User: The target is cytochrome c oxidase copper chaperone.

Target sequence: MAEPVKTTSTHSGILPTGADGKPLKPCCSCPETKKARDQCVFENGEENCGPLIQAHLKCMRDLGFKI

Starting antibody Fv, numbered sequentially along each chain: VH: QVQLQESGAELMKPGASVKLSCKTSGYTFTLYSIEWLKQRPGHGLEWVGEIDAFFGDTKYNEKFKGRATFTADTSSNMAYMQLSSLTTEDSAIYYCARKLFDFPQRFNYWGQGTSVTVSS VL: DIVMTQSPSSLSVSAGEKVTLSCKSSQSLLSPDYNIDLLAWYQQKPGQAPKLLIYGASKRQSGVPDRFTGSGSGTDFTLTISSVQAEDLAVYYCQNELQNPATFGAGTKLELK

Computed backbone of the complex, before any changes:
Amino acid sequence: MAEPVKTTSTHSGILPTGADGKPLKPCCSCPETKKARDQCVFENGEENCGPLIQAHLKCMRDLGFKI
Amino acid sequence: QVQLQESGAELMKPGASVKLSCKTSGYTFTLYSIEWLKQRPGHGLEWVGEIDAFFGDTKYNEKFKGRATFTADTSSNMAYMQLSSLTTEDSAIYYCARKLFDFPQRFNYWGQGTSVTVSS
Amino acid sequence: DIVMTQSPSSLSVSAGEKVTLSCKSSQSLLSPDYNIDLLAWYQQKPGQAPKLLIYGASKRQSGVPDRFTGSGSGTDFTLTISSVQAEDLAVYYCQNELQNPATFGAGTKLELK
């Protein structure tokens, strides 16, 4: 099976594994902190949402994403 | 302070490829995506696409898919756009911009732009 | 793709005048999940990159003077400059923040008489 060549970042590594043994997807991880971050940023702008941005990053780091 | 510094002007011939760079500083490179935008007179601003600097994931505007390629180098905080099979329609100013990771389309930090001129 | 239509294409005014710039989208920019209209305005002065002025239809970016006001909802949006100053001479663009691809209007050029 031939796969298209993807552009890669030097930070493209092994994704953390969920309870089902499959890699976690960033788009779909930490939905509560993501919603809180996004609501704040939409309403107030990025620079006024530091704690919520950091809370989402912490949740992602706790799942094993190397952010 | 957040800075995006773009590479210098390019004079190209049709059919060639060009690689533009965007050097970033003043923030954690891997926590944001780099967006690429094209501006030519009479056509306004067009989003070319983005690269997520942490995961290497790319999204392309369908108008440029197959000709634009994004890469990023986290050791140097650099993002790159390569545009192949150039035509005169590719003559434009190309901007890089920063966007919050996994957030919709809002561009609050921009580079100064790189002029690309394609002529026979 | 969401089509963004701006009017007028250019406008020539005297310093101190109030100006109103129009932006219309081909579909609603209201995010039902966040209940906010996702429309941005940018200012671009000659030889410079665009600068974000307004996000979420009506919120001023940090450092933007309060003479700039964004308003509107759904598909119809307005940027108002209450008292134009010489430094406001630029091209103004609206942009769909709602979905990929990001799309921009053709711009309104503001000139001083």
């Amino acid at each position: 099976m031939a796969e298209p060549v993807k552009t890669t970042s030097t930070h493209s590594g092994i994704l953390p594994t969920g309870a089902d043994g499959k890699p976690l997807k960033p788009c779909c991880s930490c939905p509560e902190t993501k919603k809180a971050r996004d609501q704040c940023v939409f309403e107030n702008g990025e620079e006024n949402c530091g704690p919520l941005i950091q809370a989402h990053l912490k949740c992602m780091r706790d799942l094993g994403f190397k952010i | 302070q957040v800075q995006l510094q773009e590479s210098g002007a390019e004079l190209m011939k049709p059919g060639a490829s060009v690689k533009l760079s965007c050097k970033t500083s003043g923030y954690t490179f891997t926590l944001y995506s780099i967006e690429w935008l094209k501006q030519r007179p009479g056509h306004g601003l067009e989003w070319v696409g983005e690269i997520d600097a942490f995961f290497g994931d790319t999204k392309y505007n369908e108008k440029f898919k197959g000709r634009a390629t994004f890469t990023a180098d986290t050791s140097s905080n650099m993002a790159y756009m390569q545009l192949s099979s150039l035509t005169t329609e590719d003559s434009a100013i190309y901007y890089c911009a920063r966007k919050l990771f996994d957030f919709p389309q809002r561009f609050n930090y921009w580079g100064q732009g790189t002029s690309v001129t394609v002529s026979s | 793709d969401i089509v963004m239509t701006q009017s007028p294409s250019s406008l020539s005014v005297s310093a101190g005048e109030k100006v109103t710039l129009s932006c219309k989208s081909s579909q609603s920019l209201l995010s039902p999940d966040y209940n906010i209209d996702l429309l941005a305005w940018y200012q671009q002065k000659p030889g410079q990159a665009p600068k974000l002025l307004i996000y979420g239809a009506s919120k001023r970016q940090s450092g933007v003077p309060d003479r700039f006001t964004g308003s509107g909802s759904g598909t119809d949006f307005t940027l108002t400059i209450s008292s134009v100053q010489a430094e406001d001479l630029a091209v103004y663009y609206c942009q769909n923040e709602l979905q990929n691809p990001a799309t921009f209007g053709a711009g309104t050029k503001l000139e001083l008489k």

Advisor: All structures and binding effects here are computed predictions, not laboratory measurements.

User: For the first step, rate VH F54L as positive, negative or null for affinity.

Advisor: Null, by prediction. In CDR-H2, VH F54 rests against target K66 and I67, while leucine keeps only I67. The K66 contact seems to add little, and the starting design remains the running best.

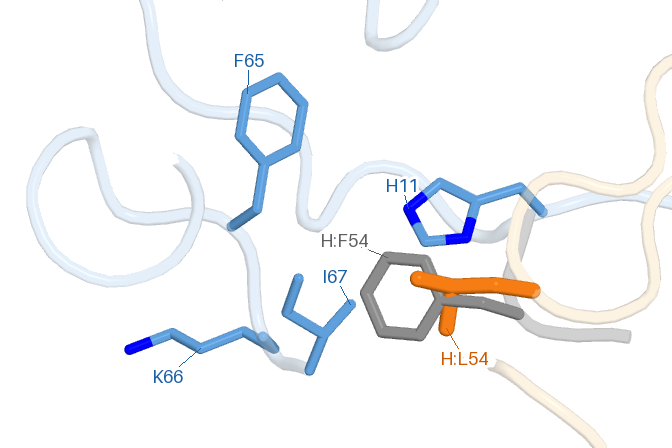
VH F54L beside target F65, K66 and I67, with the old side chain gray, the new one orange and target residues blue. Only one of the repeated predictions is pictured each time, with dashes for its possible hydrogen bonds; the text counts only contacts that most of the models share.

User: Following VH L31D, how does the binder compare with the running best?

Advisor: It is predicted to bind comparably, so the edit is dropped. This CDR-H1 leucine touches target L57 and I67. Aspartate keeps L57 and trades I67 for a salt bridge to target R61, while VH F54 gains target L57 and M60. Hydrogen bonds lost elsewhere, to target E46 and K34, may offset those gains.

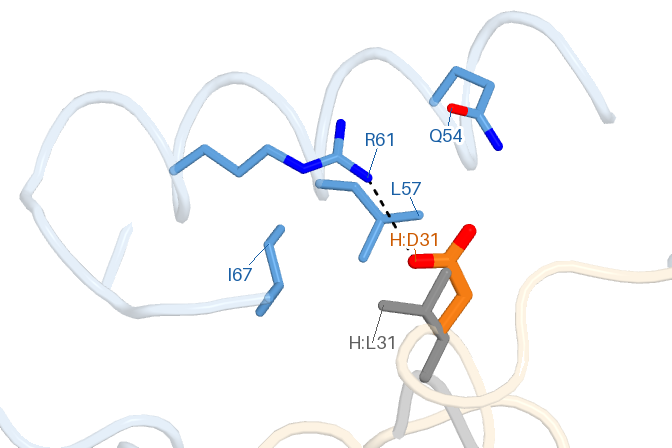
VH L31D with target L57, R61 and I67.

User: What happens to binding with VH F55L/D57V and VL S62H?

Advisor: Predicted binding stays level, and none is kept. At VH 55, leucine retains target P26 and F65 but gives up L15 and a backbone hydrogen bond to S12. VH V57 picks up target H11, and VL H62 makes no lasting contact. The gains and losses may cancel.

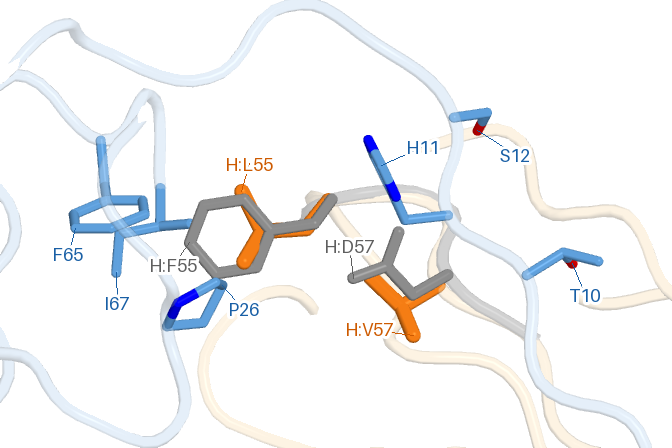
VH F55L/D57V near target H11, S12, P26 and F65, with the old binder laid onto the new pose.

User: Does VH Y32F improve binding?

Advisor: No, it is modelled as neither better nor worse, so tyrosine stays. Removing the hydroxyl replaces a hydrogen bond to target E46 with simple packing, suggesting that this bond is dispensable.

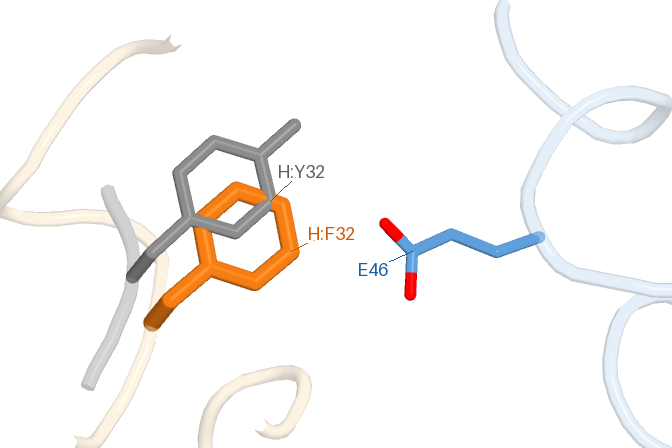
VH Y32F beside target E46.

User: How would you rate VH T30V for affinity?

Advisor: The expected effect is null, and the edit is set aside. Threonine has no stable contact here, and valine only grazes target L57. The pose shifts, bringing VH L31 against target I53 and ending the packing of VL Y55 against target N44.

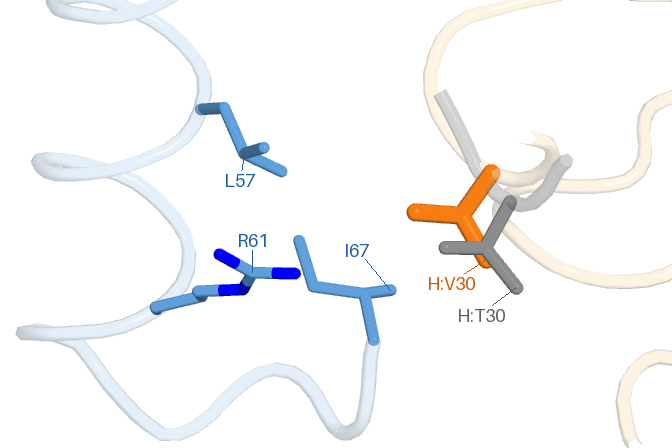
VH T30V near target L57, R61 and I67, with the old binder laid onto the new pose.

User: How does VH F55W/G56S/F103M compare with the running best?

Advisor: Its computed binding is comparable, so nothing carries forward. VH W55 adds target I67 but loses the bond to S12, and VH S56 forms no lasting contact. In CDR-H3, methionine covers target D38, V41 and F42 as VH F103 does, and reaches R37 too. A flexible hydrophobic chain can apparently stand in for that ring.

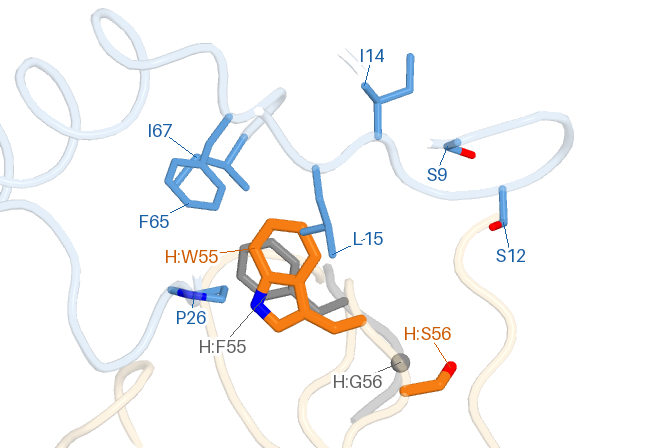
VH F55W/G56S with target S12, L15, P26, F65 and I67.

User: What happens when the binder carries VH F54V?

Advisor: Binding is expected to stay level, and phenylalanine remains. Like leucine, valine holds target I67 and releases K66, so an aromatic ring seems optional in this setting.

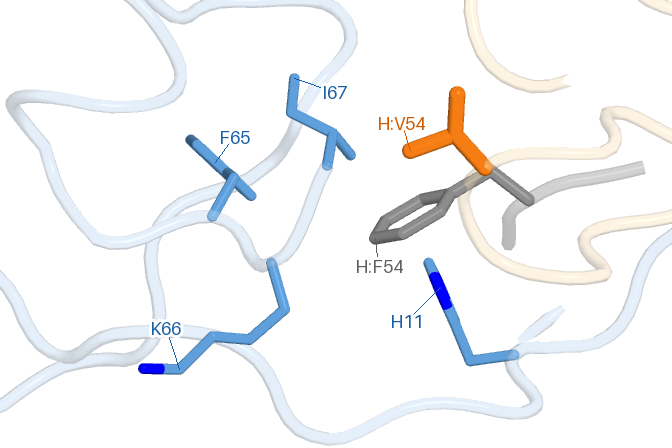
VH F54V beside target F65, K66 and I67.

User: Is VH R106I with VL D33S/Y34M an improvement?

Advisor: No, predicted binding is about the same, and the edits are dropped. VH I106 loses arginine's hydrogen bond to the target V41 backbone. In CDR-L1, VL M34 loses target D38 and Q39, and VL S33 no longer brushes Q39. Both new hydrophobic residues still touch target F42. As the pose shifts, VL Y55 bonds to the backbone of target V41 and F42, which may compensate.

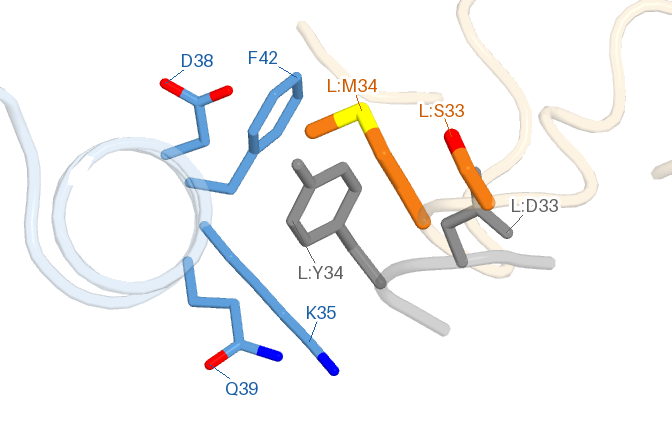
VL D33S/Y34M with target D38, Q39 and F42.

User: Is VH D102N positive, negative or null?

Advisor: Null in the predictions, so it is not adopted. Asparagine loses the salt bridge to target K34, keeps the backbone hydrogen bonds to K34 and R37, and adds a bond to the C27 backbone. The negative charge appears unnecessary.

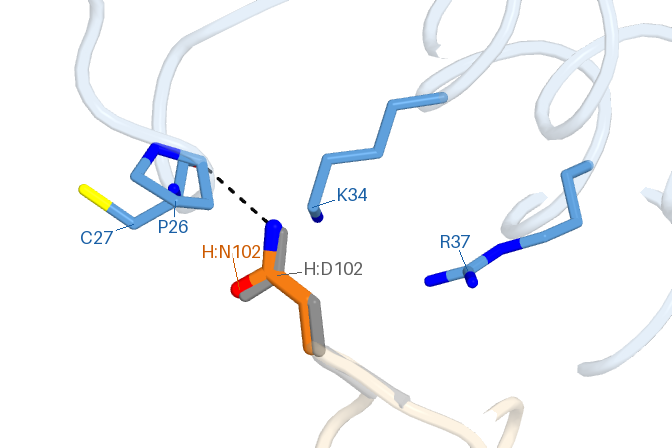
VH D102N among target C27, K34 and R37.

User: Following VH A53K/F101Y/N108R, how does the binder compare?

Advisor: It is modelled to bind comparably, in a shifted pose, and the running best stands. VH K53 merely skims target S12, and VH Y101 preserves the backbone bond to target R37. VH R108 exchanges a hydrogen bond to target E46 for a salt bridge to E47, perhaps an even trade.

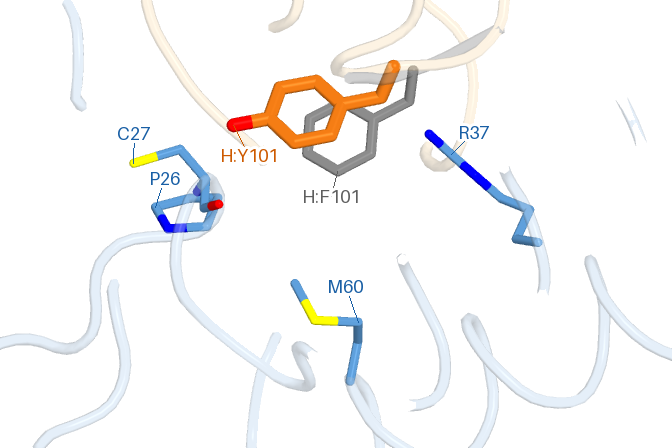
VH F101Y with target P26, C27, R37 and M60.

User: What happens to binding with VH F55D?

Advisor: Predicted binding improves, making this the running best. Phenylalanine's contacts with target S12, L15, P26 and F65 give way to a backbone-to-backbone hydrogen bond with G13. VH F54 now reaches target P26, and VH T30 meets target I67. Since leucine and tryptophan make no difference at VH 55, a small polar residue may let the loop settle more favorably, with VH F54 taking over the hydrophobic patch.

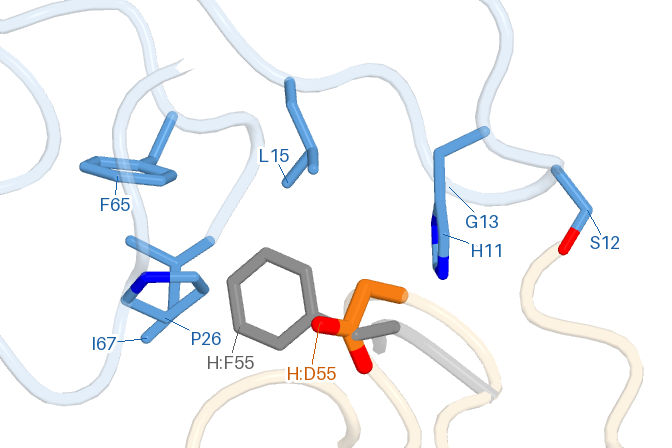
VH F55D near target S12, G13, L15, P26 and F65.

User: Does adding VH A53T/F54L and VL Q99R improve binding?

Advisor: No, it is a predicted regression and is discarded. VH L54 keeps target P26 and I67 but loses F65, and VH L100 loses target I53. Neither VH T53 nor VL R99 engages the target steadily. The VH F54 ring may matter more once its aromatic neighbor is gone, though this step does not isolate it.

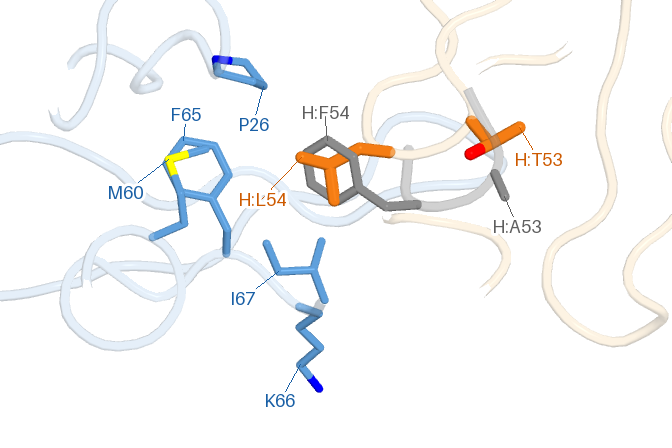
VH A53T/F54L with target P26, F65 and I67.

User: Rate VL K59R for affinity.

Advisor: Null, as computed, so lysine stays. In CDR-L2, lysine only brushes target E43, whereas arginine lies against it and hydrogen-bonds to its backbone. The contacts do not explain why this brings no benefit.

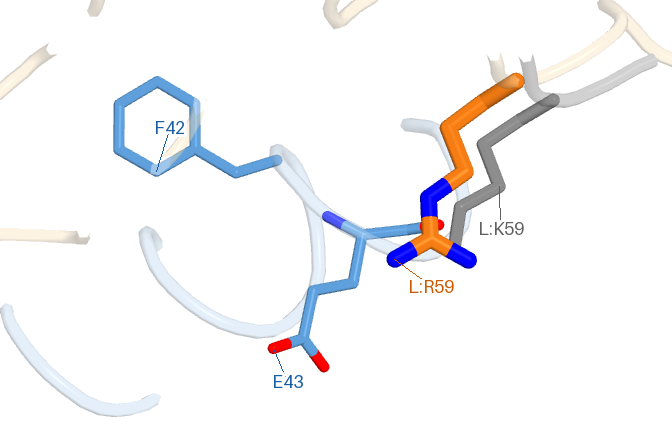
VL K59R beside target F42 and E43.

User: How does VH T30D/L31K/D102P compare with the running best?

Advisor: It is predicted to bind far worse and is rejected. No reliable pose emerges, so only the old contacts offer clues. VH T30 and L31 touch hydrophobic target I67 and L57, where two new charges could be costly, although aspartate alone at VH 31 is tolerated in the starting design. Proline may distort the loop where VH D102 meets target K34 and R37. No single edit can be blamed.

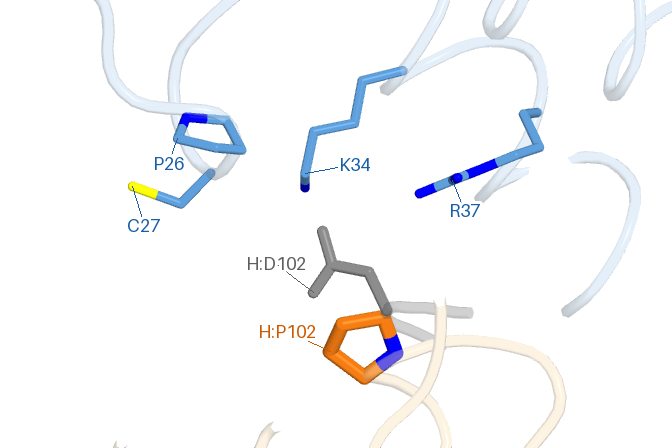
VH D102P with target C27, K34 and R37.

User: What happens when the binder carries VH Y32N/F101M/F103Y?

Advisor: Modelled binding deteriorates sharply, so the edits are dropped, and the new contacts are too uncertain to describe. In the running best, VH Y32 bonds to target E46, VH F101 lies against target P26 and I67, and VH F103 covers target D38, V41 and F42. Each position accepts another substitution in an earlier step, so these particular replacements, or their combination, may spoil the fit.

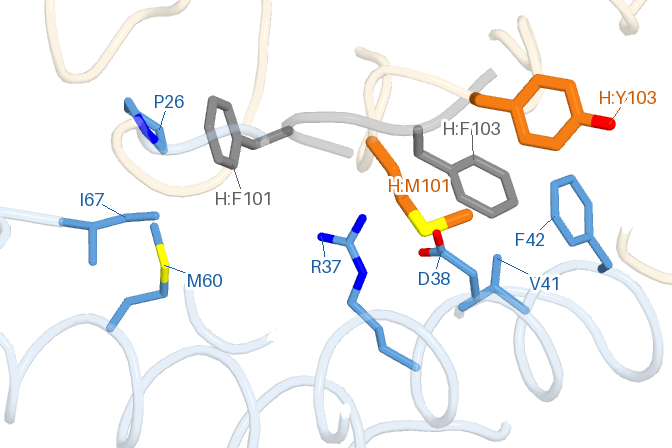
VH F101M/F103Y near target P26, V41, F42 and I67, with the variant laid onto the earlier design's pose.

User: Is VH D55F/L100D/R106Y an improvement?

Advisor: No, it is a large predicted regression with no dependable pose, and the running best stands. It reverses the helpful VH 55 edit, removes the arginine that bonds to the target V41 backbone, and puts a charge where VH L100 nestles against target R37 and I53. Burying that carboxylate could be costly, but its share is unknown.

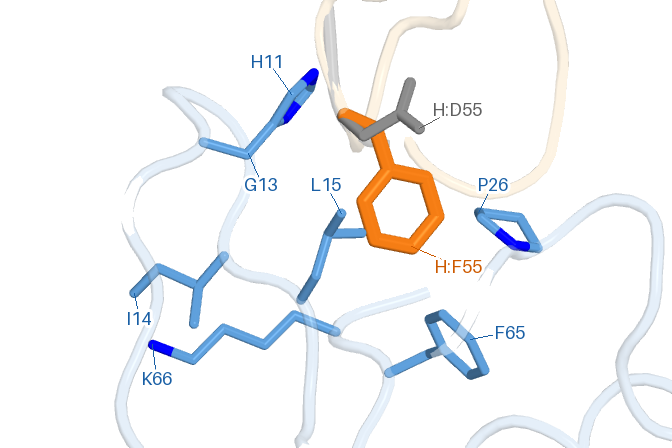
VH D55F near target G13, L15, P26 and F65, with the variant laid onto the earlier design's pose.

User: Rate VH L31A/A53T/D102G as positive, negative or null.

Advisor: Positive, by prediction, and it becomes the running best. VH A31 still touches target L57, and VH T53 has no stable contact. VH G102 gives up aspartate's packing and salt bridge with target K34, and its backbone bonds to K34 in place of R37. Smaller side chains and a more flexible CDR-H3 may ease the fit, but the credit belongs to the three edits together.

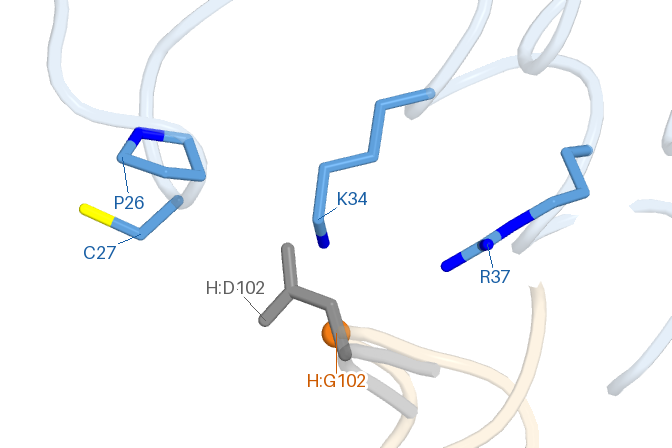
VH D102G with target C27, K34 and R37.

User: Which design is best overall, and what does this target want from a binder?

Advisor: The best carries VH L31A/A53T/F55D/D102G, with VL unchanged. It is predicted to bind far better than the start, with moderate confidence in the modelled interface.

Final sequence: VH: QVQLQESGAELMKPGASVKLSCKTSGYTFTAYSIEWLKQRPGHGLEWVGEIDTFDGDTKYNEKFKGRATFTADTSSNMAYMQLSSLTTEDSAIYYCARKLFGFPQRFNYWGQGTSVTVSS VL: DIVMTQSPSSLSVSAGEKVTLSCKSSQSLLSPDYNIDLLAWYQQKPGQAPKLLIYGASKRQSGVPDRFTGSGSGTDFTLTISSVQAEDLAVYYCQNELQNPATFGAGTKLELK

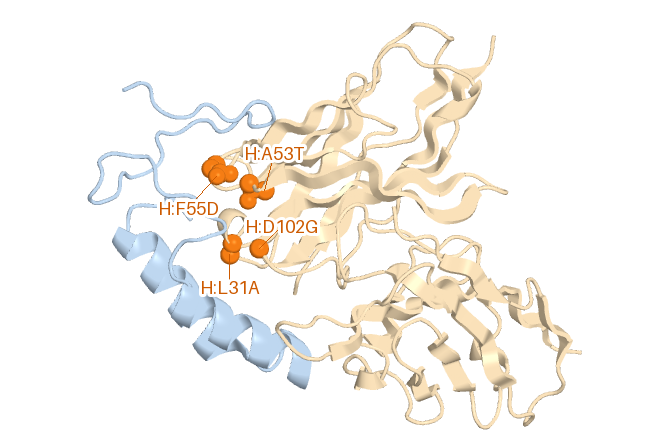
The whole final complex, with the target pale blue, the binder pale orange and side chains that differ from the start as orange spheres.

The predictions favor hydrophobic and aromatic cover over two patches. VH F103 and P104 join VL Y34, I36 and L38 around target F42, while VH F54 and F101 cover target P26 and I67. VH L100 adds nonpolar packing against target R37 and I53. Polar contacts complete the interface: VH R98 and VL K59 pair with acidic target E46 and E43, respectively, and VH R106 and VL Y55 hydrogen-bond to the target backbone.

They also favor aspartate over a bulky hydrophobe at VH 55 and, as a set, alanine, threonine and glycine at VH 31, 53 and 102. Extra salt bridges do not reliably help. The changes to avoid, each seen only in combination, are shrinking VH F54 beside VH D55, charging VH 30 and 31 together, placing aspartate at VH 100 or proline at VH 102, and replacing VH Y32, F101 and F103 at once.